The target was a KTSC domain-containing protein from Roseomonas.

Target sequence: MPQLNSSAIERIEHDPGSSLLAVWFRQESGRQRGPYLFQGVPRMLYEEFARSPSPGSFYNRRIKDRFRIAAWTDDPAGASLPGP

Starting nanobody, numbered sequentially along the chain: QVQLVESGGGLVQAGASLRLSCAASGSIDISTVRQMGWYRQAPGKQRELVAAIASDNGKTNYADSVKGRFTISRDRAKNMVYLQMNSLKPEDTAVYYCNFMVIIDNRIRASWGQGTQVTVSS

Backbone model:
Amino acid sequence: MPQLNSSAIERIEHDPGSSLLAVWFRQESGRQRGPYLFQGVPRMLYEEFARSPSPGSFYNRRIKDRFRIAAWTDDPAGASLPGP
Amino acid sequence: QVQLVESGGGLVQAGASLRLSCAASGSIDISTVRQMGWYRQAPGKQRELVAAIASDNGKTNYADSVKGRFTISRDRAKNMVYLQMNSLKPEDTAVYYCNFMVIIDNRIRASWGQGTQVTVSS
Repeated sequence: MPQLNSSAIERIEHDPGSSLLAVWFRQESGRQRGPYLFQGVPRMLYEEFARSPSPGSFYNRRIKDRFRIAAWTDDPAGASLPGP
Repeated sequence: QVQLVESGGGLVQAGASLRLSCAASGSIDISTVRQMGWYRQAPGKQRELVAAIASDNGKTNYADSVKGRFTISRDRAKNMVYLQMNSLKPEDTAVYYCNFMVIIDNRIRASWGQGTQVTVSS
């Protein structure tokens, strides 16, 4: 898909007590999607993600489909995980 | 500021049931709460998710080790969350913590209770 950069990672946050990783995406339209909550993400992996020069690639290689998504409320648009 | 108080823990024999309750009090904007849940921590182990329920649609998520034995539920009118724990095993021994996860200004904020001890003897 030639439009892999149509959704960019806008922000990430991590809660050490719960090991939850939150990821917000931004679509080409400028619309924010998320946050999407990933369970069981170690603090060290979050720190690697936060320092990555290529966050989208990091997400696809190390986060996507590797951690269970926390229970989630459907939102009006992009309620499911964003597809690369 | 929200305060979370757990209750319902105790010492029980393997095979028994317990129901944990978590009461939320104080000023809370329920529209900012994304997840309510239960975590547990055994001595020498990391805190782990037990069960979570999404605030808006009620979808649930469980640790594999408790599926089929534990059930999370909520009473939205009373700001209560519950954990029904059936067929308890010694491996379930831990301090159980209630957690409300809020999102404010694109930041995660967690509220935690003080914890309630659950001890399951063989």

All structures and effects on binding were computed, not measured, and reflect how a structure prediction model judged the interface.

The first mutant changed the nanobody's CDR2, with I to M at position 53 and N to A at position 61. Neither original residue had assignable contacts, because the starting design could not be placed reliably on the target. The mutant ranked about the same, and the starting design remained the current lead. M53 found no consistent partner, and A61 only grazed target R68.

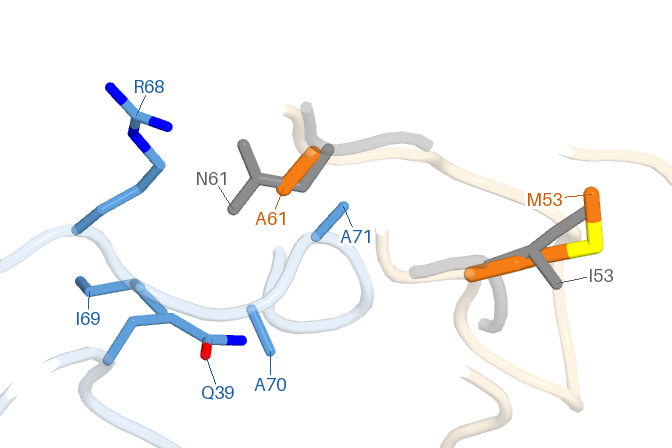
I to M at position 53 and N to A at position 61 are shown with target Q39, R68 and I69, with old side chains gray, new ones orange and target residues blue. These views use one predicted model apiece and draw its polar contacts as dashes; the text counts only contacts that most of the models share.

In CDR3, N to K at position 106 was paired with I to T at position 108, again at sites without defined contacts. Predicted affinity decreased. The binding mode stayed uncertain, so no structural reason could be given.

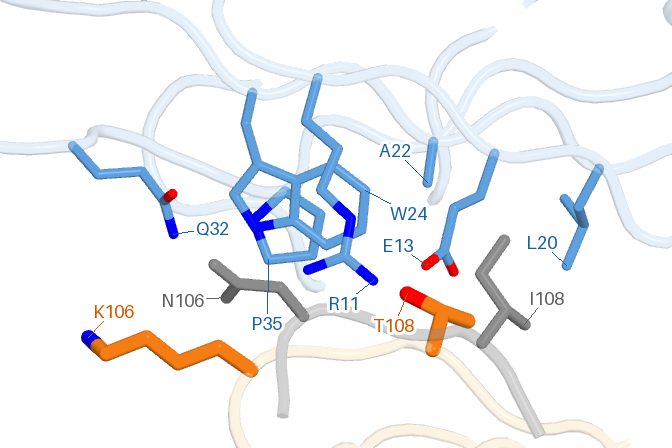
N to K at position 106 and I to T at position 108, with target R11, E13 and W24.

Still in the unplaced starting design, D to E at position 56 accompanied I to M at position 108. This mutant ranked higher and became the current lead. A defined complex emerged, in which M108 hydrogen-bonded through its backbone to target E13 and lay against target E13, H14, D15, L20 and A22. E56 merely brushed target W72 and T73. Flexible, unbranched methionine plausibly suited this strand surface, although neither mutation was tested alone.

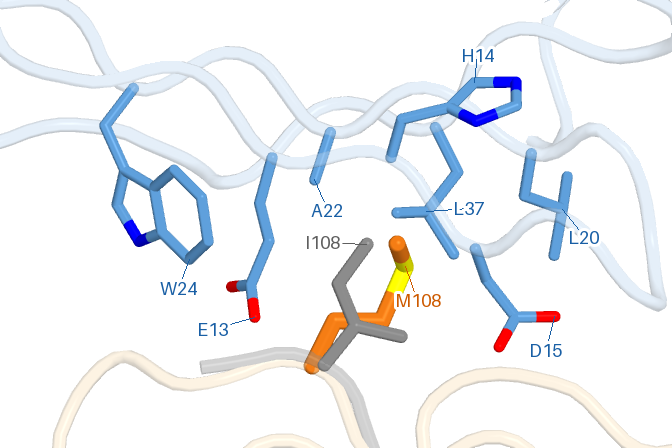
I to M at position 108, with target E13, H14, D15, L20 and A22.

The next mutations were R to N at position 34, in CDR1, and K to V at position 59. R34 had rested against target W72, while K59 had skimmed target A71. Predicted affinity was essentially unchanged, and neither was kept. N34 still met W72 and V59 packed against A71, but binder I103 lost target W24, so gains and losses may have cancelled.

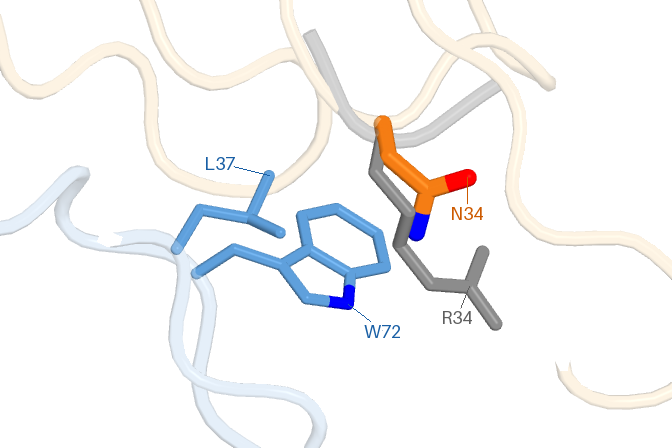
R to N at position 34, beside target L37 and W72.

I to F at position 30 came with A to S at position 110. I30 had no stable partner, and A110 lay at the fringe of target D15. The calculation favored the pair, and both were carried forward. The new residues made no closer contact than the old, though binder Q35 gained a hydrogen bond to target Q39. Any benefit may have been indirect.

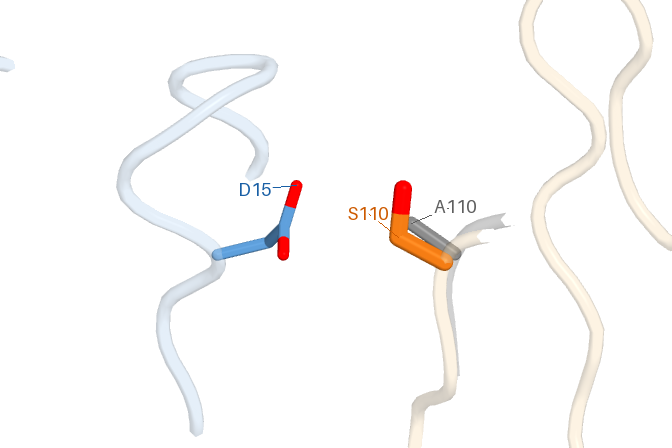
A to S at position 110, beside target D15.

Another mutant combined N to S at position 61 with R to G at position 107. N61 had packed against target Q39 and hydrogen-bonded to the target I69 backbone; R107 had formed a salt bridge with target E13, close to the like-charged target R11. It was a poorer predicted binder. S61 bonded to Q39 but not I69, and glycine gave up the salt bridge. Either loss could have been responsible.

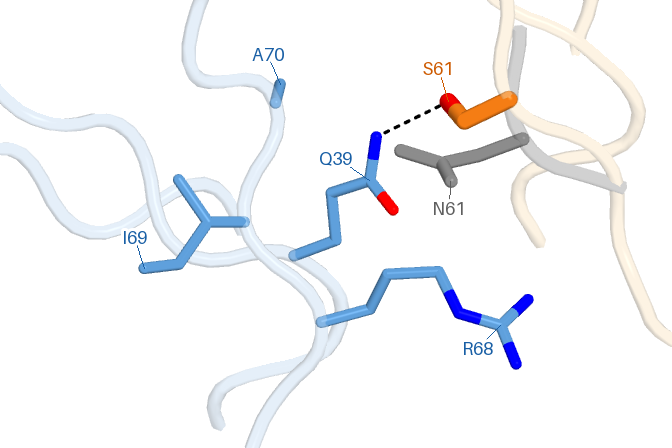
N to S at position 61, with target Q39, R68 and I69.

R to I at position 34 was tested with N to K at position 106. R34 had leaned on target W72. N106 had packed against target W24 and hydrogen-bonded to target W24 and Q32, its backbone holding target R11. The mutant ranked lower. I34 contacted target L37 and W72, while K106 kept the backbone bond but left W24 and Q32 to lie along R11. Lost hydrogen bonds and neighboring positive charges were plausible costs.

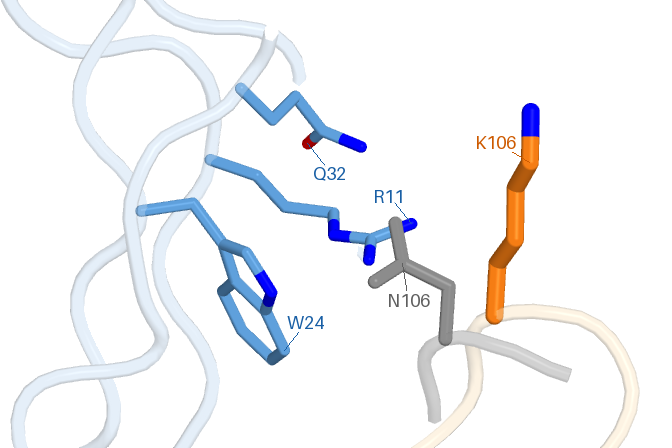
N to K at position 106, with target R11, W24 and Q32.

On its own, N to T at position 106 altered the same link to target W24 and Q32. Predicted affinity fell. Threonine retained the backbone bond and packed against target R11 and W24, but made neither side-chain hydrogen bond, and binder Q35 and N61 lost contacts with target Q39. Packing apparently could not replace the asparagine amide.

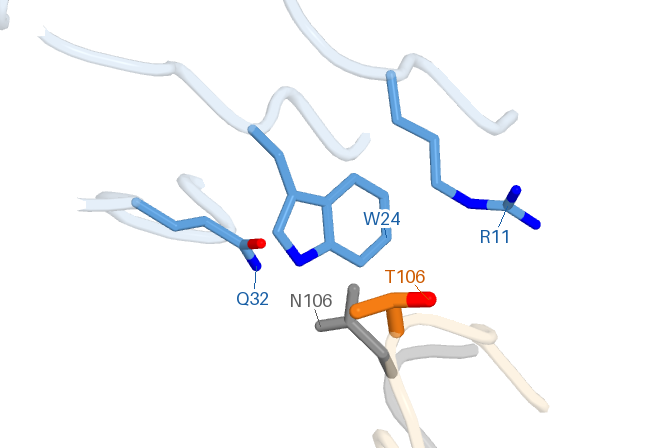
N to T at position 106, with target R11, W24 and Q32.

That asparagine was also exchanged by N to E at position 106, alongside A to L at position 52, a site in faint contact with target Q39. The calculation disfavored this mutant. E106 formed a salt bridge with target R11 and bonded to target Q32, but lost target W24, while L52 remained marginal. Binder Q35 and N61 again lost contacts with Q39. Complementary charge seemed insufficient compensation.

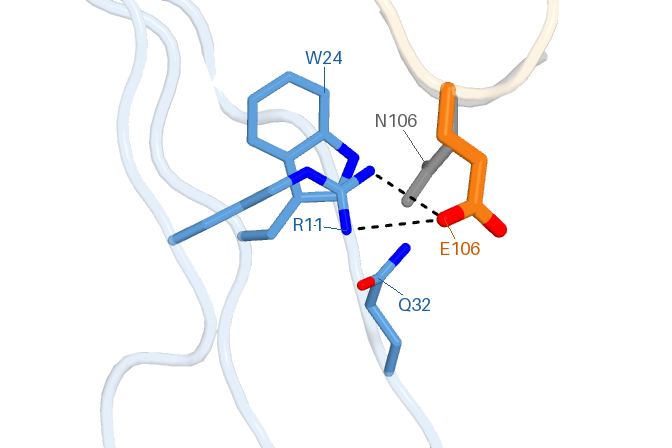
N to E at position 106, with target R11, W24 and Q32.

A to P at position 54 replaced a CDR2 residue that had packed against target A71. Predicted affinity increased, making this the current lead. Proline itself only skimmed target A70 and A71, but binder N57 gained packing and a backbone-to-backbone hydrogen bond with target W72, and binder R34 bonded to target T73. Proline restricts the backbone and probably shaped the loop to its neighbors' advantage.

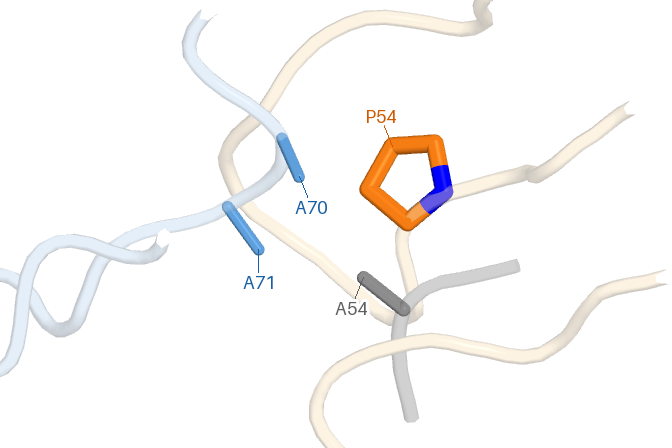
A to P at position 54, beside target A70 and A71.

R to H at position 34 and I to A at position 103 changed residues that had bonded to target T73 and packed against target P35, respectively. The mutant ranked far lower and could no longer be placed reliably. Removing hydrophobic bulk from CDR3 may have contributed, but the two effects were inseparable.

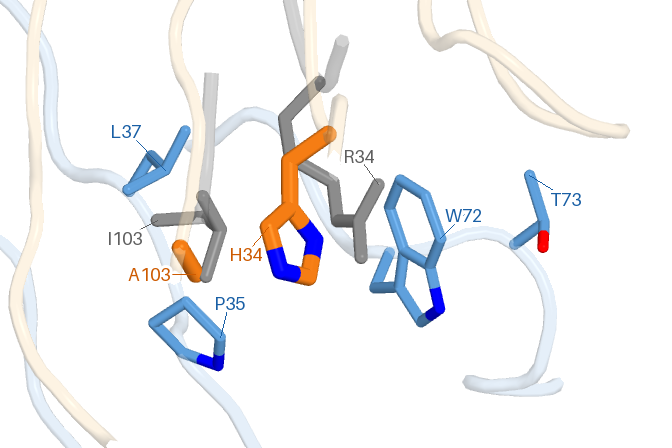
R to H at position 34 and I to A at position 103, with target P35, W72 and T73.

Next came Q to L at position 35 with N to Q at position 61. Both original residues had hydrogen-bonded to target Q39; Q35 also touched target L20, and N61 engaged target R68 and the I69 backbone. The result was a poorer predicted binder. L35 packed against target L20, L37 and A70, and Q61 against A70, but this contact apparently did not repay the lost hydrogen bonds.

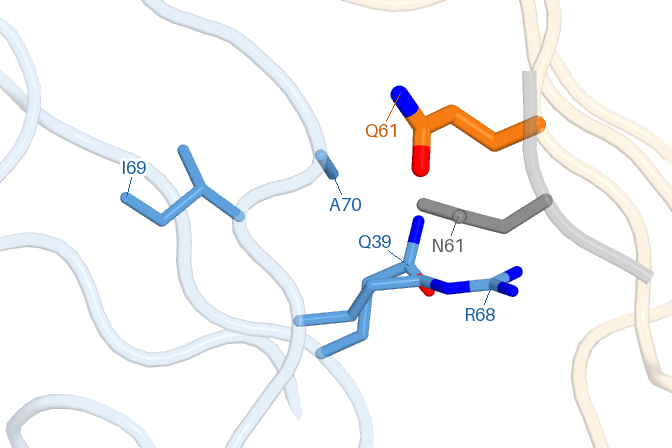
N to Q at position 61, with target Q39, R68, I69 and A70.

Q to L at position 35 was then made alone, replacing the partner of target L20 and Q39. It too ranked lower. Leucine made the same hydrophobic contacts but could not bond to Q39. As in the preceding mutant, hydrogen bonds from binder R34, Y39 and N57 to target T73, S18 and W72, respectively, disappeared, suggesting that leucine unsettled the interface in this background.

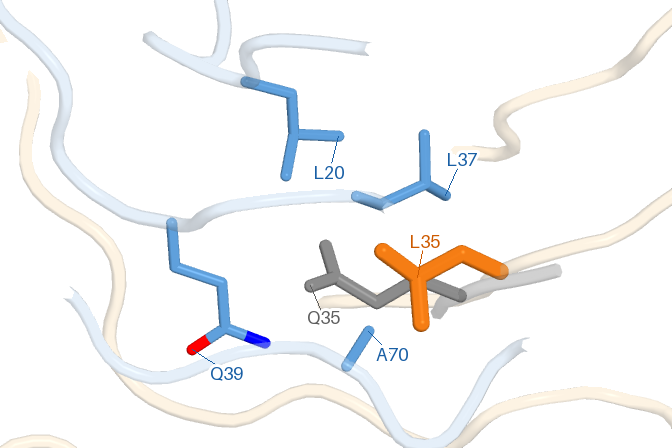
Q to L at position 35, with target L20, L37, Q39 and A70.

N to Q at position 61 was combined with N to P at position 106. The first asparagine had engaged target Q39, R68 and I69, the second target R11 and W24. Predicted affinity decreased. Q61 kept the I69 bond but lost Q39, and P106 simply rested against R11. Proline has neither a backbone NH nor a side-chain amide, which probably explained its missing hydrogen bonds.

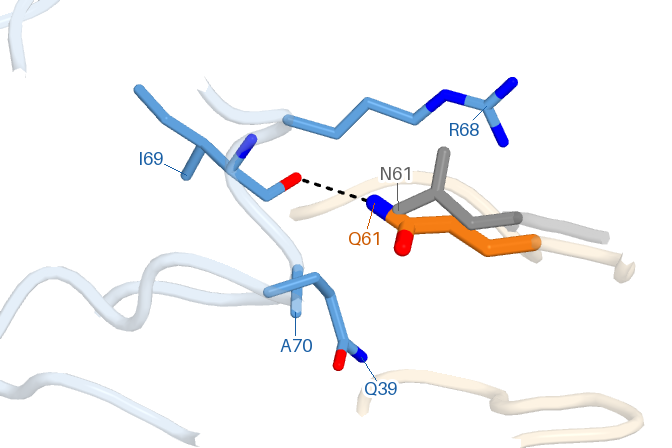
N to Q at position 61, beside target Q39, R68, I69 and A70.

R to G at position 34 and N to G at position 99 changed residues that had bonded to target T73 and grazed target S18, respectively. The calculation strongly disfavored the pair. G34 scarcely reached target W72, G99 had no stable partner, and binder Q35, Y39 and N57 lost contacts. Two glycines may have left the loops too flexible.

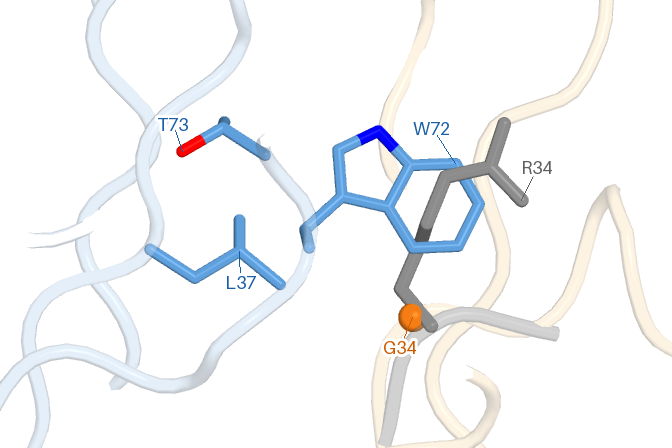
R to G at position 34, with target L37, W72 and T73.

R to A at position 34 was joined to Q to L at position 35, replacing the hydrogen-bond partners of target T73 and Q39. This was a better predicted binder and became the current lead. A34 lightly touched target L37 and A71, while L35 packed against target L20, A70 and A71. Binder N57 gained a hydrogen bond to the target W72 backbone, although binder Y39 and N61 lost bonds to the target backbone. Since leucine alone had ranked lower, alanine made the difference in this pairing, perhaps by giving leucine room to settle.

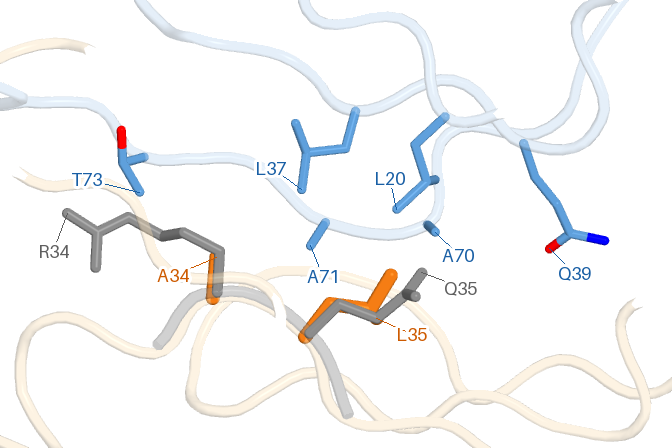
R to A at position 34 and Q to L at position 35, with target L20, L37, A70 and A71.

S to I at position 110 enlarged a residue that had just reached target D15. The mutant ranked lower. Isoleucine packed against D15, while binder M101 shifted from that residue to target L37 and binder L35 lost target A71. A bulky nonpolar group probably crowded this site and suited the carboxylate poorly.

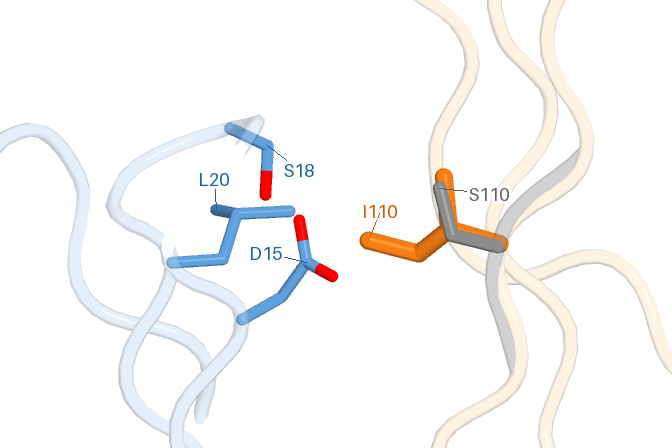
S to I at position 110, with target D15, S18 and L20.

S to E at position 110 replaced the same serine beside target D15. Predicted affinity dropped sharply. No reliable binding mode remained, so repulsion between the two carboxylates was a likely cause but could not be confirmed from contacts.

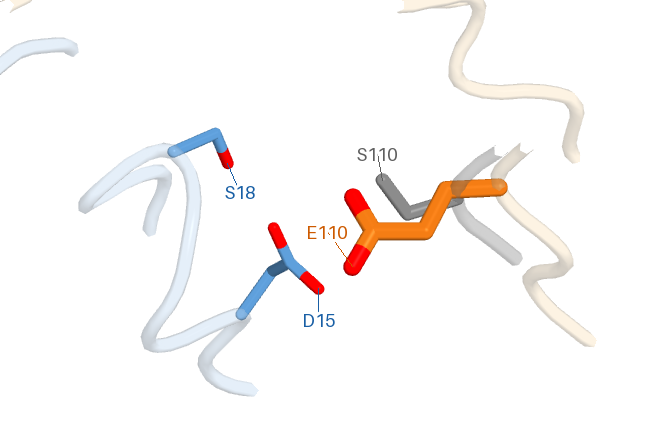
S to E at position 110, overlaid on the earlier design's pose, with target D15 and S18.

K to Y at position 59 was paired with V to L at position 102. K59 had shared a backbone-to-backbone hydrogen bond with target A70, whereas V102 had no consistent contact. The mutant ranked higher, and both mutations were kept. Y59 preserved the bond and added packing against target W72, while L102 still had no steady partner. The aromatic contact was the likelier explanation, though it was not isolated.

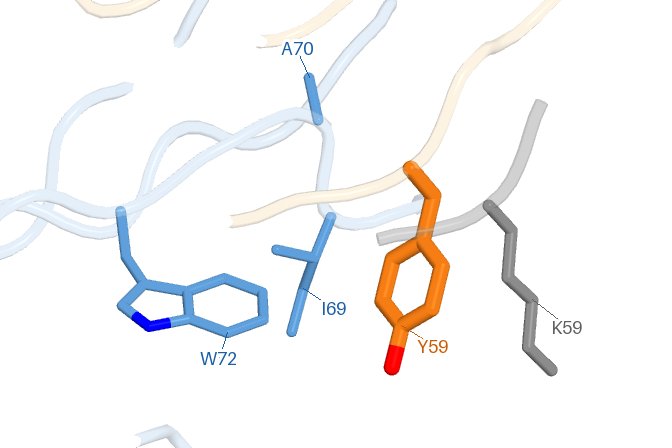
K to Y at position 59, with target I69, A70 and W72.

That mutant was the best design overall and ranked far above the start. Its sequence was: QVQLVESGGGLVQAGASLRLSCAASGSIDFSTVALMGWYRQAPGKQRELVAAIPSENGYTNYADSVKGRFTISRDRAKNMVYLQMNSLKPEDTAVYYCNFMLIIDNRMRSSWGQGTQVTVSS

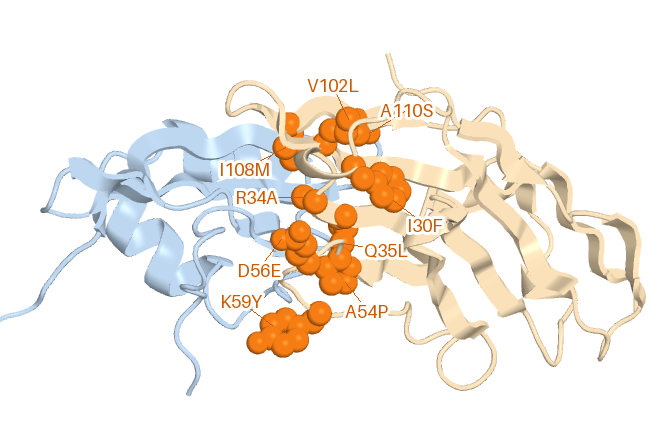
The whole final complex, with the target pale blue, the binder pale orange and side chains that differ from the start as orange spheres.

The predictions favored a binder that combined backbone hydrogen bonds with fitted side chains in two target regions. Around target R11 to D15 and W24, CDR3 did best with an asparagine amide at position 106, arginine at 107 facing target E13, and flexible, hydrophobic methionine at 108, supported by nonpolar M101 and I103. Along target R68 to W72, the preferred CDR2 had proline at 54, asparagines at 57 and 61, and an aromatic ring at 59. Between these regions, leucine at binder position 35 was favored with alanine at 34, but not with arginine. Framework Y39, L49 and W112 added contacts around target G17, S18 and Q39.

The calculations argued against replacing binder N106 and against a bulky or, especially, acidic residue at position 110. Mutants carrying glycine at 34, 99 or 107, alanine at 103, or serine or glutamine at 61 were also disfavored, although each of those mutations was seen only alongside another.